# Reshaping a nanobody against GrpB

The target was the GrpB protein from Pseudobutyrivibrio xylanivorans, possibly just one domain of it: MQTHHLYVCPEDSAELKRHLAFRDYLRRHPQDREKYGNVKLEAARKYLDDIDKYIEYKSPVIEEIYASIGITK

The starting binder was a nanobody of 126 residues: QVQLQESGGGLVQAGGSLRLSCAASERTYSFDAMGWFRQGPGKEREFAAAIAINYDKTYYADSVKGRFTISRDNDKNTVYLQMNSLKPDDTAVYYCAAGDLTFGSSGRPSFIDVYWGQGTQVTVSS

Predicted complex (target, then binder):
């Protein structure tokens, strides 16, 4: 069943659109989904006790994916 | 595929408490956070609480801080939301979410690559 993607809230709408586009892009691009999965595993291995570093380590790949979609963060 | 099963919703008088639970169906999932979003009548779905599973760090919306507590069990497949001092404004469908924790430009917690539960109704009467 197809679902509608967006009910817009003014203060959150741009971030919500970016996150929905990210999810939809990865569903359509298996190679980039694999790349993202790999960076998550690397980050978890390297930064077991430091969530800030874990998130920071993933950020370049997340930003590359947003750039491929054409959306600035 | 990750399936999320919420329970614990219901009707409660203002000032009361409820405890929501959400169980993830499979241990092979790769998400790093679980949490709760809520959608009140005529409103958009908004963040309520999250926990970063492997780091046990919790995050709360300002509207629920000091009243709601998110926790997880030791096997990391189940999260709970203890809701105290409930107000009529807390009336909403509460959705469990599992995904990868991120922070937008606003600094507000959000999830990417997210799975959603079907939701559980919480109604707080005055």
């Amino acid at each position: 069943m197809q679902t509608h993607h967006l009910y817009v809230c003014p203060e959150d709408s741009a971030e919500l659109k970016r996150h929905l586009a990210f999810r939809d892009y990865l569903r359509r691009h298996p190679q980039d989904r694999e790349k993202y999965g790999n960076v998550k595993l690397e980050a978890a291995r390297k930064y077991l006790d430091d969530i800030d570093k874990y998130i920071e380590y993933k950020s370049p790949v997340i930003e590359e994916i947003y750039a491929s979609i054409g959306i600035t963060k | 595929q990750v399936q999320l099963q919420e329970s614990g919703g219901g009707l409660v008088q203002a000032g009361g408490s409820l405890r929501l639970s959400c169980a993830a169906s499979e241990r092979t999932y790769s998400f790093d956070a679980m949490g709760w979003f809520r959608q009140g009548p005529g409103k958009e779905r908004e963040f309520a609480a999250a926990i970063a599973i492997n780091y046990d760090k919790t995050y709360y919306a300002d509207s629920v801080k000091g009243r709601f507590t998110i926790s997880r069990d030791n096997d990391k497949n189940t999260v709970y939301l203890q809701m105290n001092s409930l107000k009529p404004d807390d009336t909403a469908v509460y959705y469990c979410a599992a995904g990868d924790l991120t922070f937008g430009s606003s600094g507000r917690p959000s999830f990417i690559d997210v799975y959603w539960g079907q939701g559980t109704q919480v109604t707080v009467s005055s």

The site was mostly helical. It included the target's His19, Phe22, Arg33, Tyr36 and Lys40, a loop from Tyr47 to Asp50, and a helical stretch bearing Tyr54, Ile55, Lys58 and Ile62. The nanobody met it mainly through its three variable loops, CDR1, CDR2 and CDR3. Residues are numbered sequentially along each chain, not by an antibody convention.

Every structure and binding outcome here was predicted, with no experiment behind it. A script chose the replacements and applied them to the working design, the best one up to that point.

## CDR1 and CDR3 against the helices

The first design combined S30G in CDR1 with S110D and I112V in CDR3, and predicted affinity rose sharply. Ser30 had only grazed the target's Lys40, whereas Gly30 hydrogen-bonded to it through the backbone. Asp110 turned a faint contact with the target's His19 into a hydrogen bond and formed a salt bridge with Arg18, despite lying near the like-charged Glu15. The smaller Val112 kept the target's Phe22 and Ile62 as neighbours but exchanged His19 and Tyr36 for Tyr66. The whole pose also shifted, so no single replacement could take the credit. All three entered the working design.

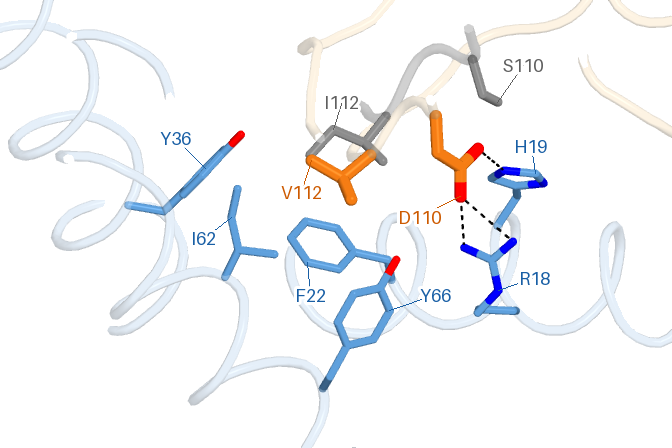
I112V and S110D, with old side chains in gray, new ones in orange, and the target's Arg18, His19, Phe22, Tyr36, Ile62 and Tyr66 in blue. Only one of the repeated predictions is pictured each time, with dashes for its possible hydrogen bonds; some don't hold up in repeat predictions, and the text doesn't count them.

D32Y, in CDR1, was disfavored by the calculation. Asp32 had made a hydrogen bond to the target's Tyr54 and a salt bridge with Lys58, while the tyrosine found no lasting partner. The binder's Asp100 took over those interactions but gave up its salt bridge with the target's Lys40. A neutral ring apparently left too little negative charge to serve both lysines, and Asp32 stayed.

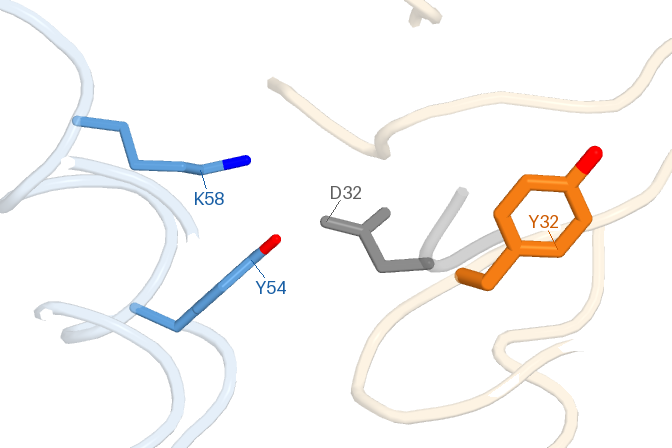
D32Y beside the target's Tyr54 and Lys58.

## The CDR2 tip and the central contacts

Y55H in CDR2, together with F111L and V112L in CDR3, scored far below the working design. The binder's Tyr55 had lain along the target's Leu48 to Ile51 and Tyr54, hydrogen-bonding to the backbone of Tyr47. The smaller histidine reached only Ile51 and the backbone of Leu48. Leu111 gained a backbone hydrogen bond to the target's His19, but Leu112 lost touch with its Phe22 and Tyr66. Thinner packing in both places probably contributed, and the set was dropped.

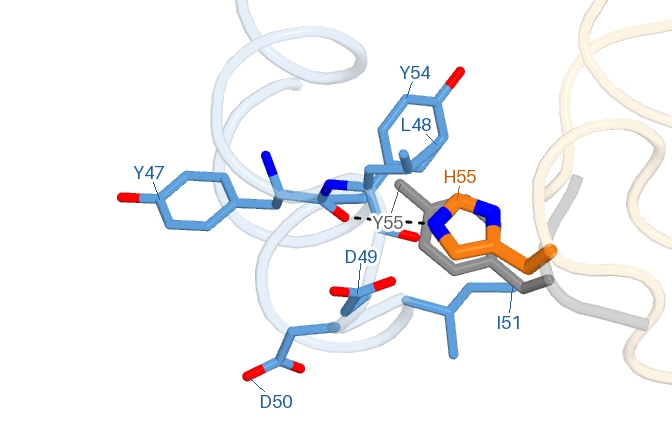
Y55H against the target's Tyr47 to Ile51 and Tyr54.

With L101F and T102D in CDR3, predicted affinity fell steeply. Leu101 had rested against the target's Ile55 and made a backbone hydrogen bond to Lys58, while Thr102 had brushed the target's Ile55 and Ile62. The variant could not be placed reliably, so its contacts were unknown. The larger ring may have crowded the helix, or the new charge may have sat poorly beside the isoleucines.

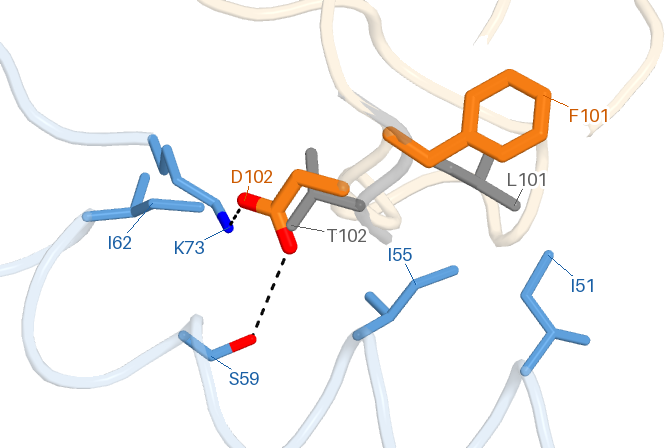
L101F and T102D near the target's Ile51, Ile55, Ser59, Ile62 and Lys73.

A design pairing D32K in CDR1 with D113N in CDR3 underperformed badly in silico. Asp32 had been paired with the target's Lys58, and Asp113 had formed a salt bridge with the target's Arg33 while touching Phe22 and Leu26. No dependable pose emerged. Reversing one charge and erasing the other plausibly spoiled the match to these basic residues, though their separate costs were unclear.

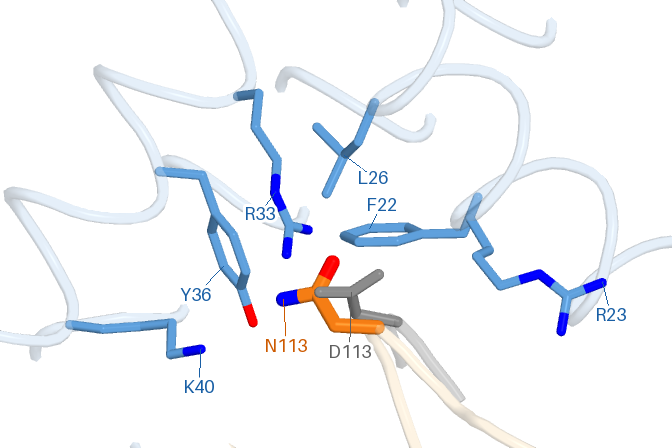
D113N, overlaid on the earlier design's pose, with the target's Phe22, Leu26, Arg33 and their neighbours.

## The base of CDR3

Y115H scored about level with the working design and was not adopted. Tyr115 had leaned on the target's Arg23, whereas histidine made no steady contact, and the binder's Val114 lost its backbone hydrogen bond to that arginine. These interactions seemed to contribute little.

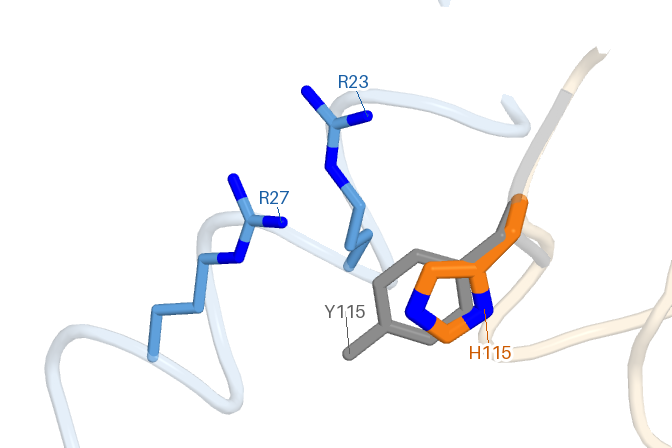
Y115H near the target's Arg23 and Arg27.

D113M was strongly disfavored by the calculation. Methionine could in principle have suited the target's hydrophobic Phe22 and Leu26, but it could not reproduce the aspartate's salt bridge with Arg33, and the complex had no trustworthy arrangement. Because this replacement came alone, it showed that position 113 mattered in its own right, most likely through its charge.

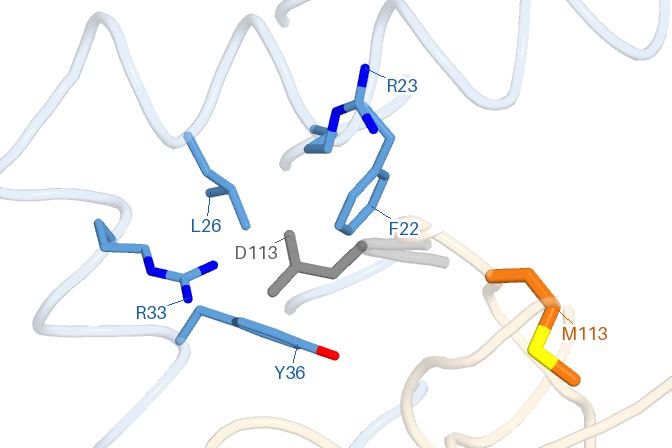
D113M, overlaid on the earlier design's pose, with the target's Phe22, Arg23, Leu26, Arg33 and Tyr36.

Y115F raised predicted affinity and joined the working design. Without its hydroxyl, the ring no longer lay against the target's Arg23 and only skimmed Arg27. The contacts did not explain the gain.

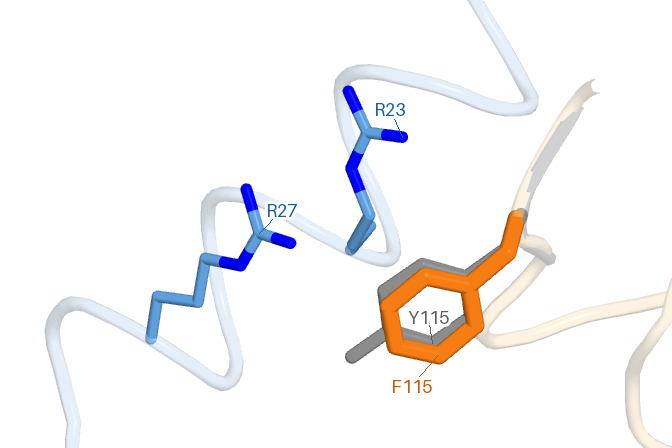
Y115F near the target's Arg23 and Arg27.

## Along the target's Ile51 to Tyr66

F103Y and V112I, both in CDR3, scored below the working design. Phe103 had touched the target's Ile55, and tyrosine extended that contact to Glu56 and Ser59. Restoring isoleucine at 112 lost the target's Tyr66, however, and the binder's framework residue Glu44 lost its hydrogen bonds to the target's Ser13, Ala14 and Glu15. Extra contact in one place apparently did not make up for losses elsewhere.

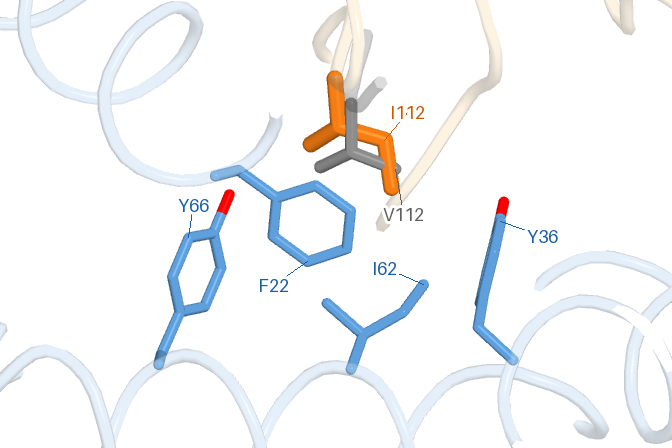
V112I among the target's Phe22, Tyr36, Ile62 and Tyr66.

Predicted affinity fell with K57F in CDR2. The lysine had only lightly met the target's Ile51, and phenylalanine settled against it, but the binder's Tyr59 lost its own contact there. The new ring may simply have displaced another, although the contacts gave no clear reason for a net loss. Lys57 was retained.

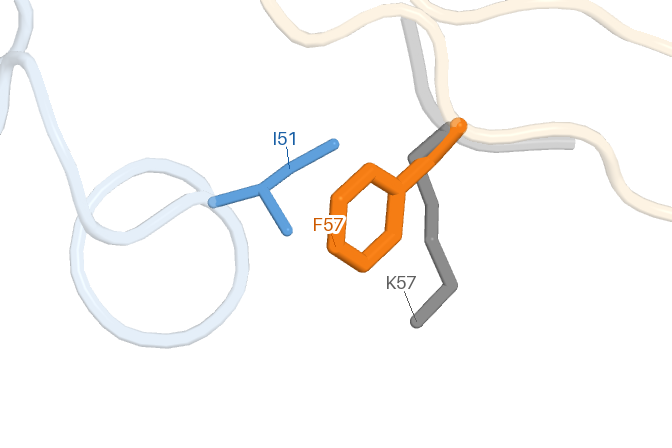
K57F beside the target's Ile51.

The design carrying N54R in CDR2 and P109V in CDR3 outperformed the working design in silico. The binder's Asn54 had lacked a steady partner, while the longer arginine reached the target's Tyr54 with a hydrogen bond. Position 109 made no lasting contact before or after, but removing a proline can change how a loop settles, and the binder's Phe103 now also touched the target's Asp52 and Glu56. Either replacement could have helped, and both were carried forward.

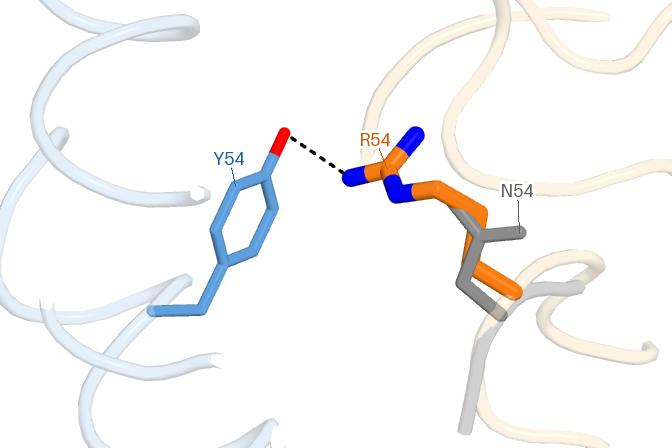
The binder's N54R beside the target's Tyr54.

F103Y on its own left predicted affinity essentially unchanged, so the working design kept phenylalanine. The tyrosine stayed on the target's Ile55, hydrogen-bonded to Asp52 and reached Lys73 through its backbone, but lost contact with Glu56. This even trade suggested that V112I had caused the earlier drop when the two were combined, although the surrounding sequence had since changed.

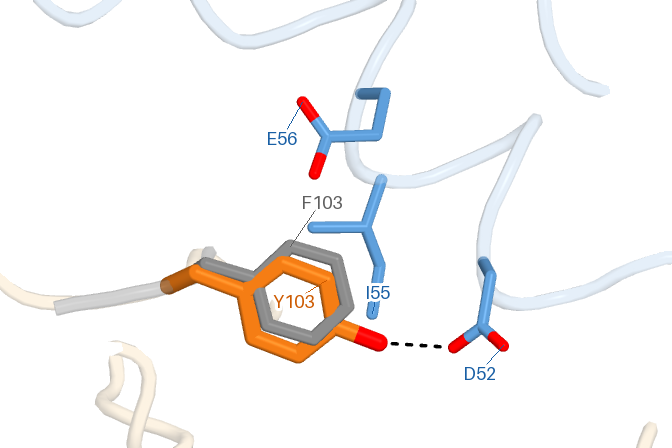
F103Y against the target's Asp52, Ile55 and Glu56.

## The start of CDR3 and its neighbours

D100Y with D113N, both in CDR3, scored far below the working design. Asp100 had made a hydrogen bond to the target's Tyr36 and a salt bridge with Lys40, and Asp113 had paired with the target's Arg33. Both charges were now gone, and no convincing pose was found. Since position 113 had already proved sensitive, the loss could not be pinned on Tyr100.

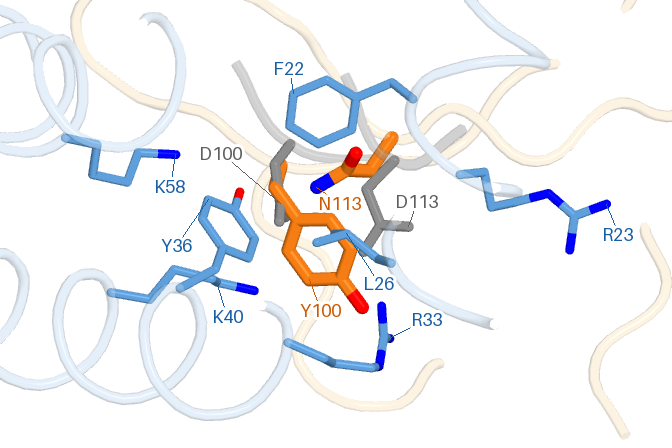
D113N and D100Y, overlaid on the earlier design's pose, with target residues including Arg33, Tyr36, Lys40 and Lys58.

The CDR3 replacements D100P, F103L and V112L were heavily disfavored by the calculation. Proline removed the acid facing the target's Lys40 and would have constrained the backbone. The leucines changed the shapes presented to the target's Ile55 and to its Phe22, Ile62 and Tyr66 patch. With no reliable model of the complex, any of these remained a possible cause.

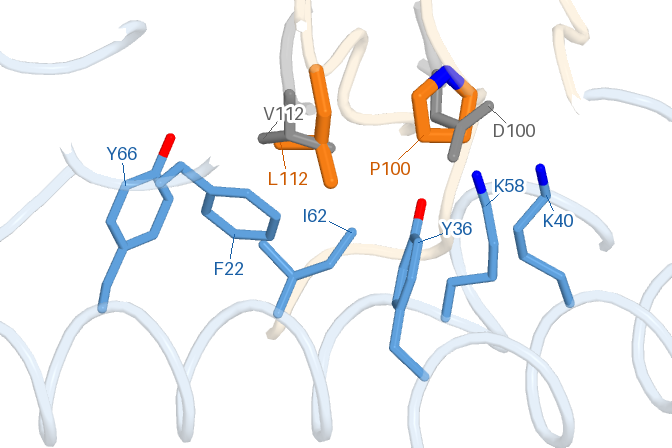
V112L and D100P, overlaid on the earlier design's pose, with the target's Phe22, Tyr36, Lys40, Lys58, Ile62 and Tyr66.

G30D in CDR1 and T102P in CDR3 together underperformed in silico. Asp30 preserved the backbone hydrogen bond to the target's Lys40 without adding a salt bridge, and Pro102 sat more firmly on the target's Ile62 than threonine had. Farther away, the binder's Glu44 again lost its hydrogen bonds to the target's Ser13 through Glu15, which may have outweighed the local gain. Neither replacement was kept.

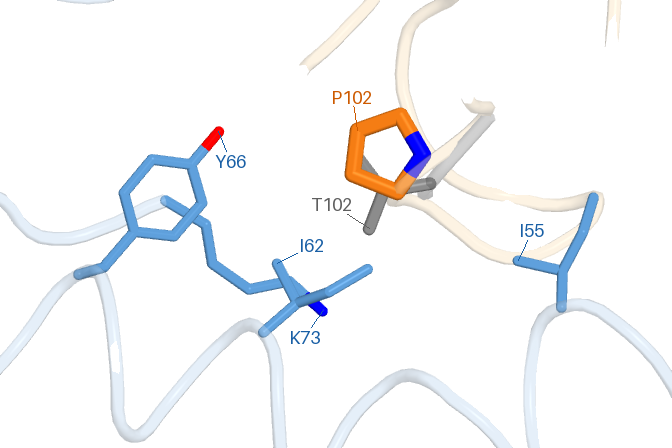
T102P near the target's Ile55, Ile62, Tyr66 and Lys73.

F31L in CDR1, with T102Y and F103Y in CDR3, scored above the working design, and all three were kept. Where Thr102 had scarcely reached the surface, tyrosine spread across the target's Ser59, Ile62, Glu63, Tyr66 and Lys73 and hydrogen-bonded to Glu63. Tyr103 again hydrogen-bonded to the target's Asp52, while position 31 had no steady contact in either form. F103Y alone had made no clear difference, so Tyr102 was the likeliest contributor, though it was never tested separately.

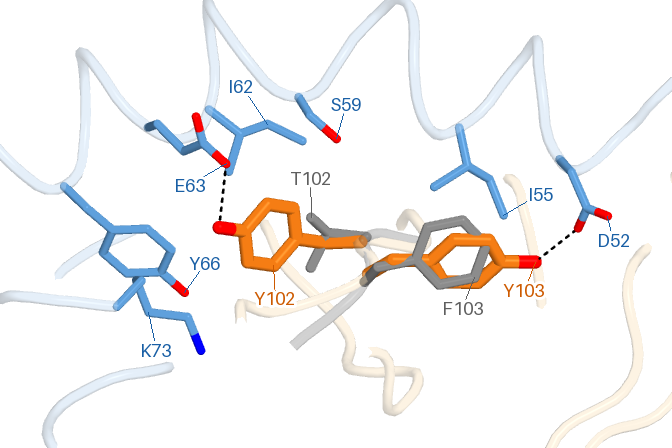
T102Y and F103Y along the target's Asp52, Ile55, Ser59, Ile62, Glu63, Tyr66 and Lys73.

## The interface as a whole

That design was the best overall, with a confidently modelled interface and predicted affinity far above the start. It carried S30G, F31L, N54R, T102Y, F103Y, P109V, S110D, I112V and Y115F.

Its sequence was: QVQLQESGGGLVQAGGSLRLSCAASERTYGLDAMGWFRQGPGKEREFAAAIAIRYDKTYYADSVKGRFTISRDNDKNTVYLQMNSLKPDDTAVYYCAAGDLYYGSSGRVDFVDVFWGQGTQVTVSS

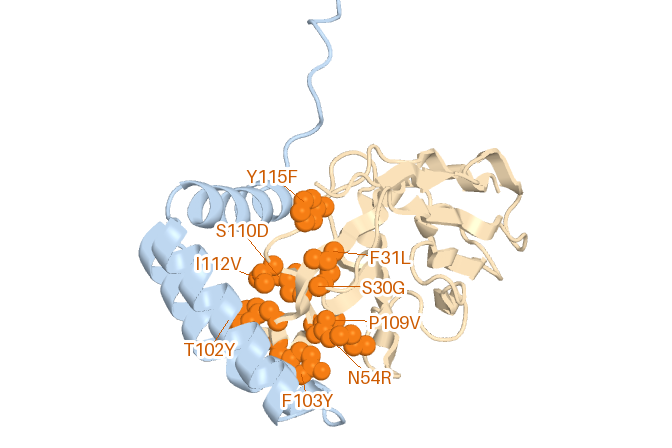
The final complex, with the target in pale blue, the binder in pale orange and side chains that differ from the start as orange spheres.

The predictions favored a binder that met the target's basic residues with aspartates: Asp32 for Lys58, Asp100 for Lys40, Asp110 for Arg18 and Asp113 for Arg33. Single replacements supported this at 32 and 113, while the evidence at 100 and 110 came from combinations.

Around those charges, they favored a compact valine at 112 against the target's Phe22, Ile62 and Tyr66. They also favored aromatic rings: tyrosine at 55 along the target's loop, tyrosine at 102 across its helix, and phenylalanine or tyrosine at 103 over its Ile55. Arginine at binder position 54 accompanied a gain, and phenylalanine was preferred at 115 for reasons the contacts left open.

The changes to avoid, according to the calculations, were removing the interface aspartates and putting phenylalanine at 57. Combinations with histidine at 55, leucine or isoleucine at 112, or aspartate or proline at 102 were disfavored too, as were designs that added local packing while loosening the framework hydrogen bonds of the binder's Glu44.